User: What chemical problem does a binder face on the Pcc1-like subunit of the KEOPS complex from a Thermoprotei archaeon?

Model: It must satisfy an exposed strand's backbone hydrogen bonds while covering neighbouring helices that mix greasy and charged side chains. All structures and binding effects here are computed, not measured.

User: These are the sequences.

Target: MSNYTALISISSPSKKISDALFKAIYPDSEERKITPKGSVKVSLSGNTIVIEVFAKDLTGLRAIVNSYLRNLMAAKRCIDRLNTLKHSTATGEDF

Starting minibinder: MDELEIIIESPTAKIRIKETKKGKTTVTEVKIYFPDTGLEITIKVKSDDDDAEDIVADLYPLLN

Predicted structure:
């Protein structure tokens, strides 16, 4: 009956952003990551990334969730930098 | 009485935290919206006898 689960859903109106974030957090060689703290499954459905986390205790759940959020925020900052450069270039080329 | 909602706004993110307790089960939902990109992150945590507020407390450093 006791469960320690987390569901992280990341939605974007841009498929390009969703695809980039998915690539950043989904290791090519590990479709399902199993650790001593629990298990994680990462999937993409349309523009929504779903991270399913199962852990043995709250400490493990917290560690896994924070690890993925840290990676997600790093990837988002990289995407933000690229969008800033693309926006500046697009503005310079627009009539 | 069994529901708590907190809304936090900053220039870069809008955060909504909702905690619902029903019996022994606690469900904590955190929604983070980034207006610049339209990106929305939803974190839903379910536990039978523990409080997920520690996870929420860890989110602020990561978002800043």
């Amino acid at each position: 009956m006791s469960n320690y689960t987390a569901l992280i859903s990341i939605s974007s109106p841009s498929k390009k952003i969703s695809d980039a974030l998915f690539k950043a957090i989904y290791p090519d060689s590990e479709e399902r990551k199993i650790t001593p703290k629990g298990s994680v499954k990462v999937s993409l459905s349309g523009n929504t990334i779903v991270i399913e986390v199962f852990a043995k205790d709250l400490t493990g759940l917290r560690a896994i969730v924070n690890s993925y959020l840290r990676n997600l925020m790093a990837a988002k900052r990289c995407i933000d930098r690229l969008n800033t450069l693309k926006h500046s270039t697009a503005t310079g080329e627009d009539f | 009485m069994d529901e708590l909602e907190i809304i936090i706004e900053s220039p870069t993110a809008k955060i909504r935290i909702k905690e619902t307790k029903k019996g022994k089960t606690t469900v904590t939902e955190v929604k983070i919206y980034f207006p610049d990109t339209g990106l929305e992150i939803t974190i839903k945590v379910k536990s039978d006898d523990d409080d997920a507020e520690d996870i929420v407390a860890d989110l602020y450093p990561l978002l800043n």

Each step mutates the parent sequence, the best design so far. Assume Phe34 to Met, Gly38 to Ile, Ile55 to Val and Asp58 to Tyr are introduced. Is binding predicted to drop?

Model: Yes, so the parent stays. Binder position 34 lets go of target Met73 and Lys76, position 55 leaves target Leu61 and Arg62, and Tyr58 trades a salt bridge to target Arg62 for packing. Ile38 reaches target Ile17, apparently without compensating.

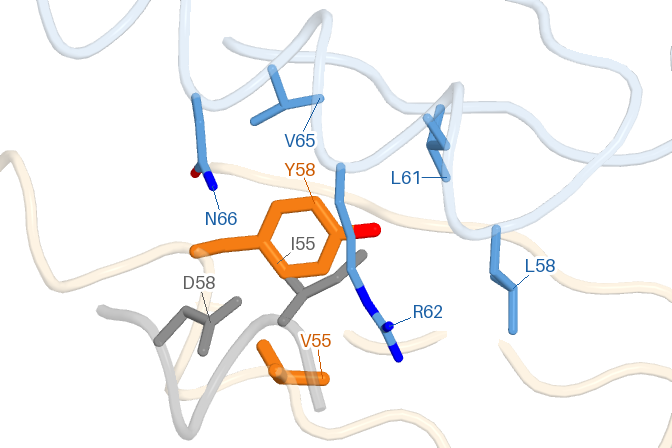
Asp58 to Tyr and Ile55 to Val near target Arg62 and Val65, with old side chains gray (overlaid on the new pose), new ones orange and target residues blue. Throughout, dashed lines are the polar contacts of just the one model drawn; the discussion ignores those that don't recur across predictions.

User: Is complex formation favoured by Lys46 to Arg, Leu59 to Phe and Leu62 to Val?

Model: It is predicted to be about unaffected, and the parent stays. Binder Arg46 keeps the backbone bond to target Thr5, and Phe59 still meets target Leu69. Val62 packs against target Leu69 and Met73, but binder Asp58 loses target Asn66.

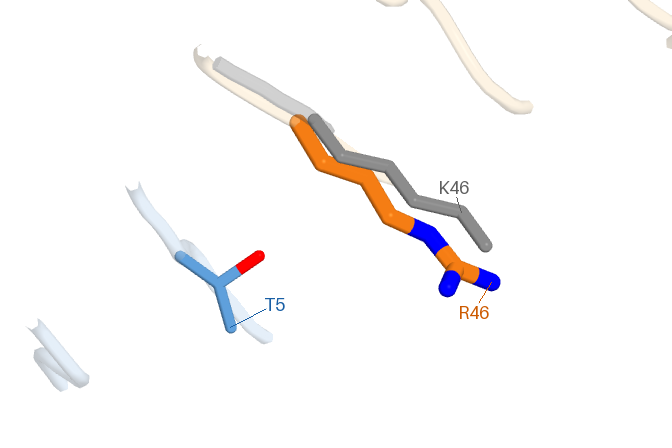
Lys46 to Arg beside target Thr5.

User: Does Ser47 to Val lose or gain affinity?

Model: It gains predicted affinity and becomes the parent. Either residue, on the binder's pairing strand, lies against target Tyr4, so the contacts don't explain the gain. Valine may suit both the strand and the aromatic ring better.

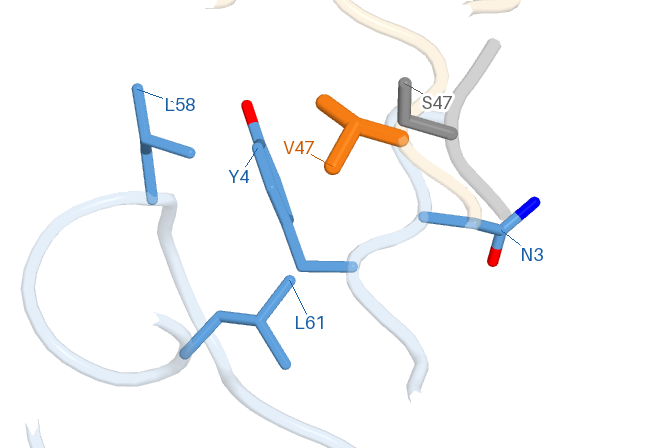
Ser47 to Val near target Tyr4 and Leu58.

User: Would Thr37 to Ile, Leu39 to Val, Asp49 to Glu and Ala57 to Trp bind better or worse?

Model: About the same in the prediction, so none is kept. The binder's shorter Val39 loses target Ile10 and Lys76, while Ile37 picks up that lysine and Trp57 meets target Arg62. Glu49 preserves the hydrogen bond to target Tyr4. Gains and losses may cancel.

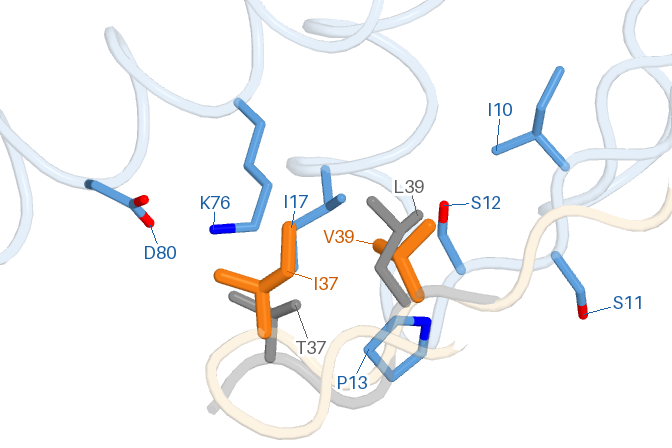
Leu39 to Val and Thr37 to Ile near target Ile10, Ser12 and Lys76.

User: Can Phe34 to Gln, Leu39 to Trp and Val47 to Phe out-bind the parent?

Model: No, the variant is predicted to fall short and is dropped. Binder Trp39 extends to target Pro13 and Ile17, and Phe47 to target Leu58. However, Gln34 replaces packing against target Met73 and Lys76 with a hydrogen bond to the lysine, perhaps uncovering greasy surface.

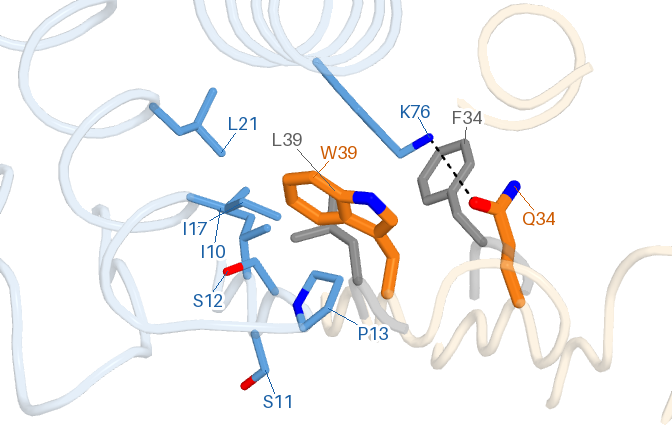
Leu39 to Trp and Phe34 to Gln near target Ile17, Leu21 and Lys76.

User: Assume Phe34 to Asn, Ala52 to Gln and Val56 to Ser. Does predicted binding drop?

Model: Yes, sharply, and the parent stays. Binder Asn34 loses target Met73 and only grazes Lys76. Helix positions 52 and 56 have little target contact either way, though burying less grease there could unsettle the binder's fold.

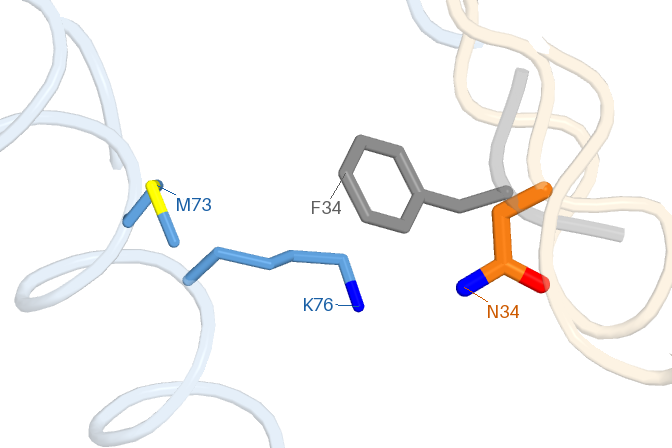
Phe34 to Asn beside target Met73 and Lys76.

User: Do Asp36 to Arg, Thr37 to Ser and Lys46 to Arg favour or disfavour the complex?

Model: They are predicted to favour it, and all carry forward. Losing the binder's loop residue Asp36 removes a salt bridge to target Lys76, but also a possible repulsion from target Asp80. Arg36 has no steady contact, Ser37 remains peripheral, and Arg46 keeps its backbone pairing. Binder Ile55 gains target Val65 and Asn66. No single mutation can take the credit.

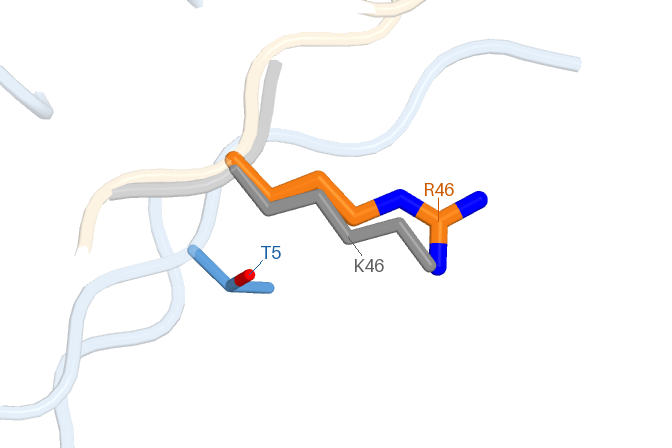
Lys46 to Arg next to target Thr5.

User: Does Leu62 to Arg lose or gain affinity?

Model: It loses predicted affinity and is discarded. The binder's helix leucine rests on target Met73, whereas arginine moves to target Asn66 and near Arg70. Lost hydrophobic packing and like-charge repulsion plausibly both contribute.

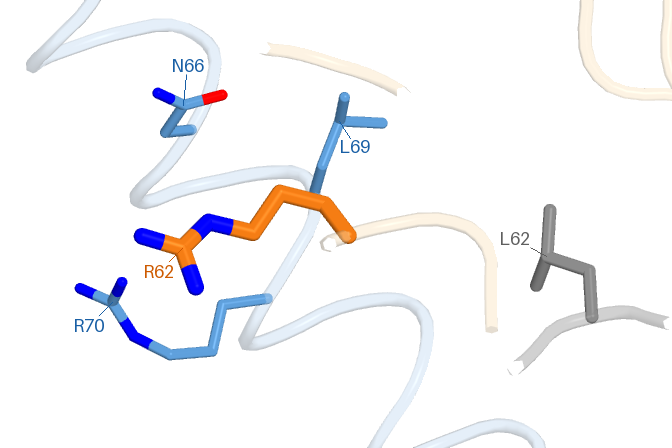
Leu62 to Arg near target Asn66 and Arg70, with the old binder overlaid on the new pose.

User: Would Ile55 to Met bind better or worse?

Model: Worse, by prediction, so isoleucine stays. From the binder's helix it contacts target Leu58, Leu61, Arg62 and Val65, while methionine retains only Arg62. A flexible, unbranched chain seems to fill this patch poorly.

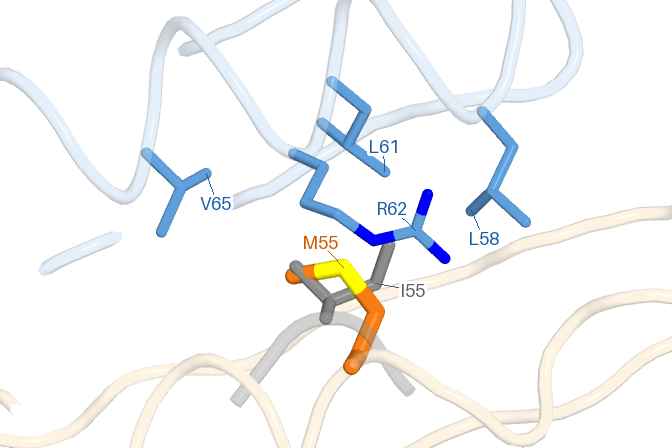
Ile55 to Met among target Leu58, Leu61, Arg62 and Val65.

User: Can Leu39 to His, Ile43 to Phe, Lys44 to Phe and Ile55 to Phe beat the parent?

Model: No, the set is predicted to fall short and is dropped. Binder His39 exchanges target Ile10 and Leu21 for Pro13 and Ile17, possibly because a polar ring suits that hydrophobic spot less. The phenylalanines largely preserve their predecessors' contacts, so blame is uncertain.

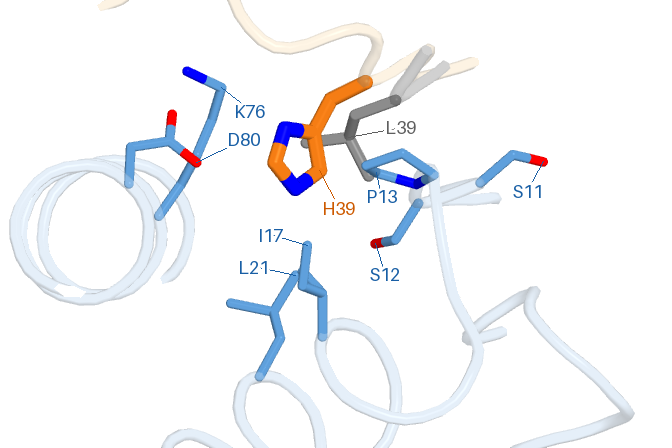
Leu39 to His near target Pro13, Ile17 and Leu21.

User: Assume Ile32 to Leu. Is binding predicted to weaken?

Model: Yes, and the parent stays. Neither residue on this binder strand steadily touches the target, yet binder Ile55 loses target Val65 and Asn66. Altered packing within the binder might shift its helix.

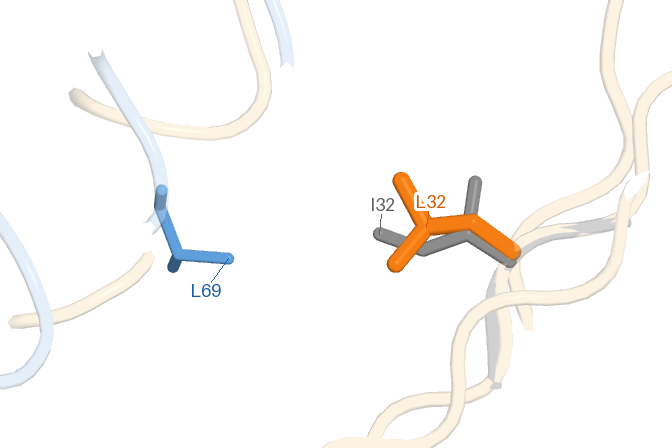
Ile32 to Leu near target Leu69.

User: Is the complex favoured by Leu39 to Glu, Glu53 to Gln and Ile55 to Val?

Model: It is predicted to be strongly disfavoured, so none is kept. Binder Glu39 forms a salt bridge with target Lys76, but leaves Ile10 and Leu21 and approaches the like-charged Asp80. Both Gln53 and Val55 lose target Leu58 and Arg62, including position 53's salt bridge.

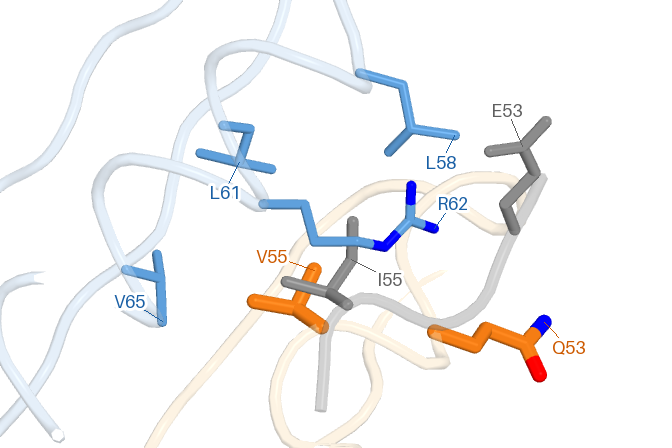
Ile55 to Val and Glu53 to Gln near target Leu58 and Arg62.

User: Does Asp49 to Thr lose or gain affinity?

Model: It loses predicted affinity and is dropped. Aspartate, at the start of the binder's helix, packs against and hydrogen-bonds to target Tyr4; threonine does neither. Binder Asp48 and Asp51 take over, but Asp48 loses backbone bonds to target Ser2 and Asn3, which may be the cost.

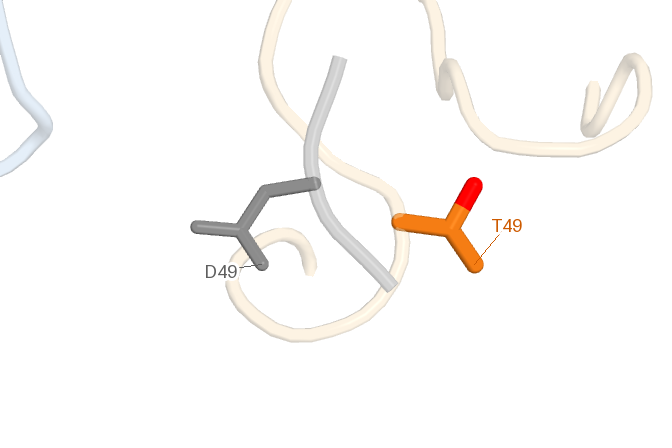
Asp49 to Thr, with the old binder overlaid on the new pose and no target residue close enough to draw.

User: Would Asp48 to Pro, Asp54 to Ile, Leu59 to Phe and Pro61 to Arg bind better or worse?

Model: Better, by prediction, making this the parent. Binder Pro48 swaps hydrogen bonds for packing against target Asn3 and Tyr4. Ile54 covers target Leu58 and Arg62, and Phe59 spans target Val65 and Leu69. Added nonpolar contact may outweigh binder Arg61 sitting near target Arg62, though the mutations cannot be separated.

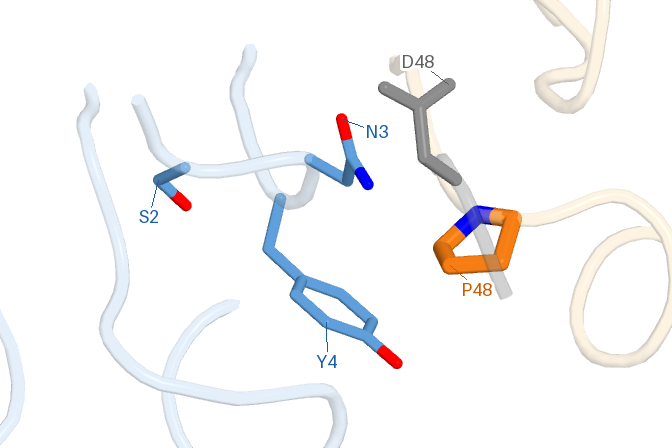
Asp48 to Pro beside target Ser2, Asn3 and Tyr4.

User: Can Ala13 to Leu, Ile43 to Val and Leu62 to Ile out-bind that?

Model: No, they are predicted to tie, and the parent stays. Binder Val43 keeps target Ile8 but loses Leu69, which Ile62 now reaches. Position 13 remains away from the interface.

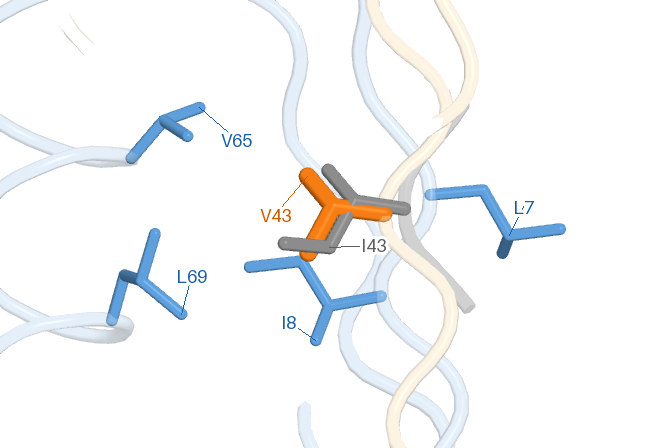
Ile43 to Val near target Ile8 and Leu69.

User: Assume Leu62 to Ile alone. Does predicted binding drop?

Model: Yes, so leucine stays. Binder Ile62 keeps target Asn66 and adds Leu69 and Arg70, so the contacts don't explain the loss. Its branching may suit a helix less, a cost that the previous step's other mutations perhaps offset.

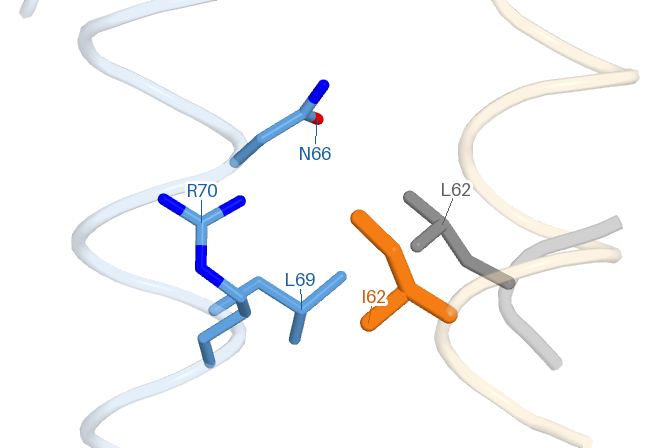
Leu62 to Ile near target Asn66, Leu69 and Arg70.

User: Does Asp51 to Glu favour or disfavour the complex?

Model: It is predicted to disfavour it and is discarded. Binder Glu51 still engages target Tyr4 and Leu58, but binder Ile55, Phe59 and Leu62 lose target Leu58, Val65 and Asn66, respectively. The longer side chain may nudge the helix away.

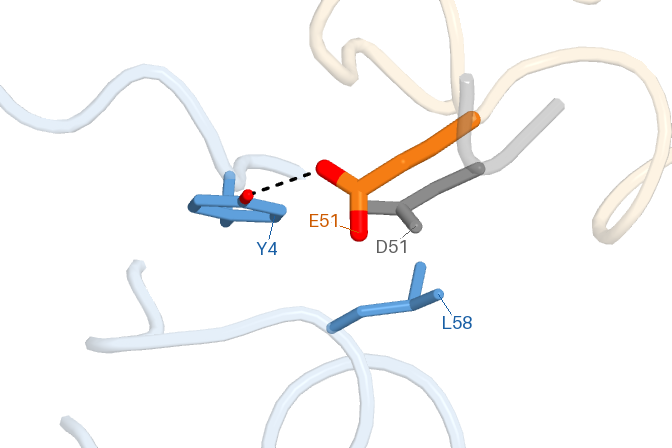
Asp51 to Glu beside target Tyr4 and Leu58.

User: Does Glu40 to Lys lose or gain affinity?

Model: Neither, by prediction, and the parent stays. Binder position 40 pairs with target Ser11 through its backbone, which probably explains why reversing the charge matters little.

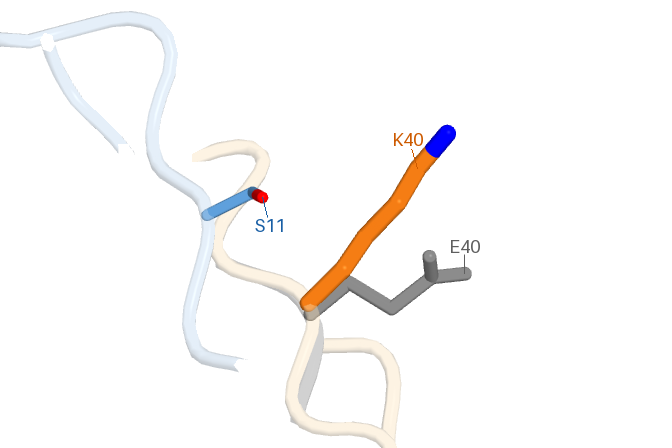
Glu40 to Lys beside target Ser11.

User: Which design is best overall?

Model: The one combining Ser47 to Val with the sets containing Asp36 to Arg and Asp48 to Pro. It is predicted to bind far better than the start, with a confidently modelled interface.

Final sequence: MDELEIIIESPTAKIRIKETKKGKTTVTEVKIYFPRSGLEITIKVRVPDDDAEIIVADFYRLLN

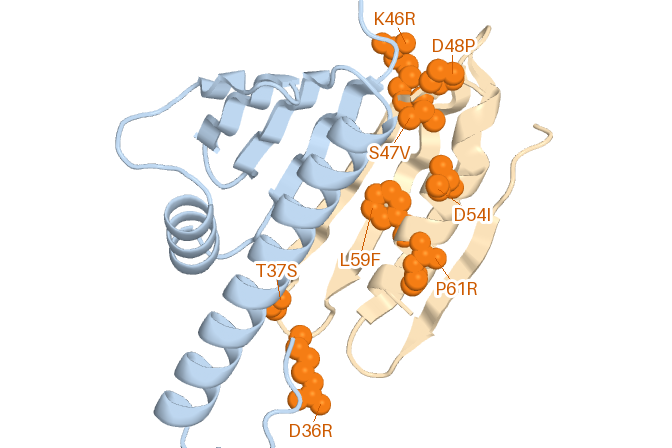
The final complex, with the target pale blue, the binder pale orange and side chains differing from the start as orange spheres.

User: What does this target want from a binder?

Model: The predictions favour a strand whose positions 40, 42, 44 and 46 pair with target Ser11, Ser9, Leu7 and Thr5, with nonpolar side chains between them. Binder Leu39 meets target Leu21, Ile41 meets Ile10, and Ile43 meets Ile8 and Leu69. Val47, Pro48 and a short Asp51 gather around target Tyr4. Binder Phe34 covers target Met73 and Lys76, while Ile54, Ile55 and Phe59 cover the target helix from Leu58 to Leu69.

They also favour keeping binder Ile32 and Leu62, and disfavour methionine at 55, glutamate at 51, and arginine or a lone isoleucine swap at 62. Polar residues at 34 or 39 appear worth avoiding too, although that evidence comes only from combined mutations.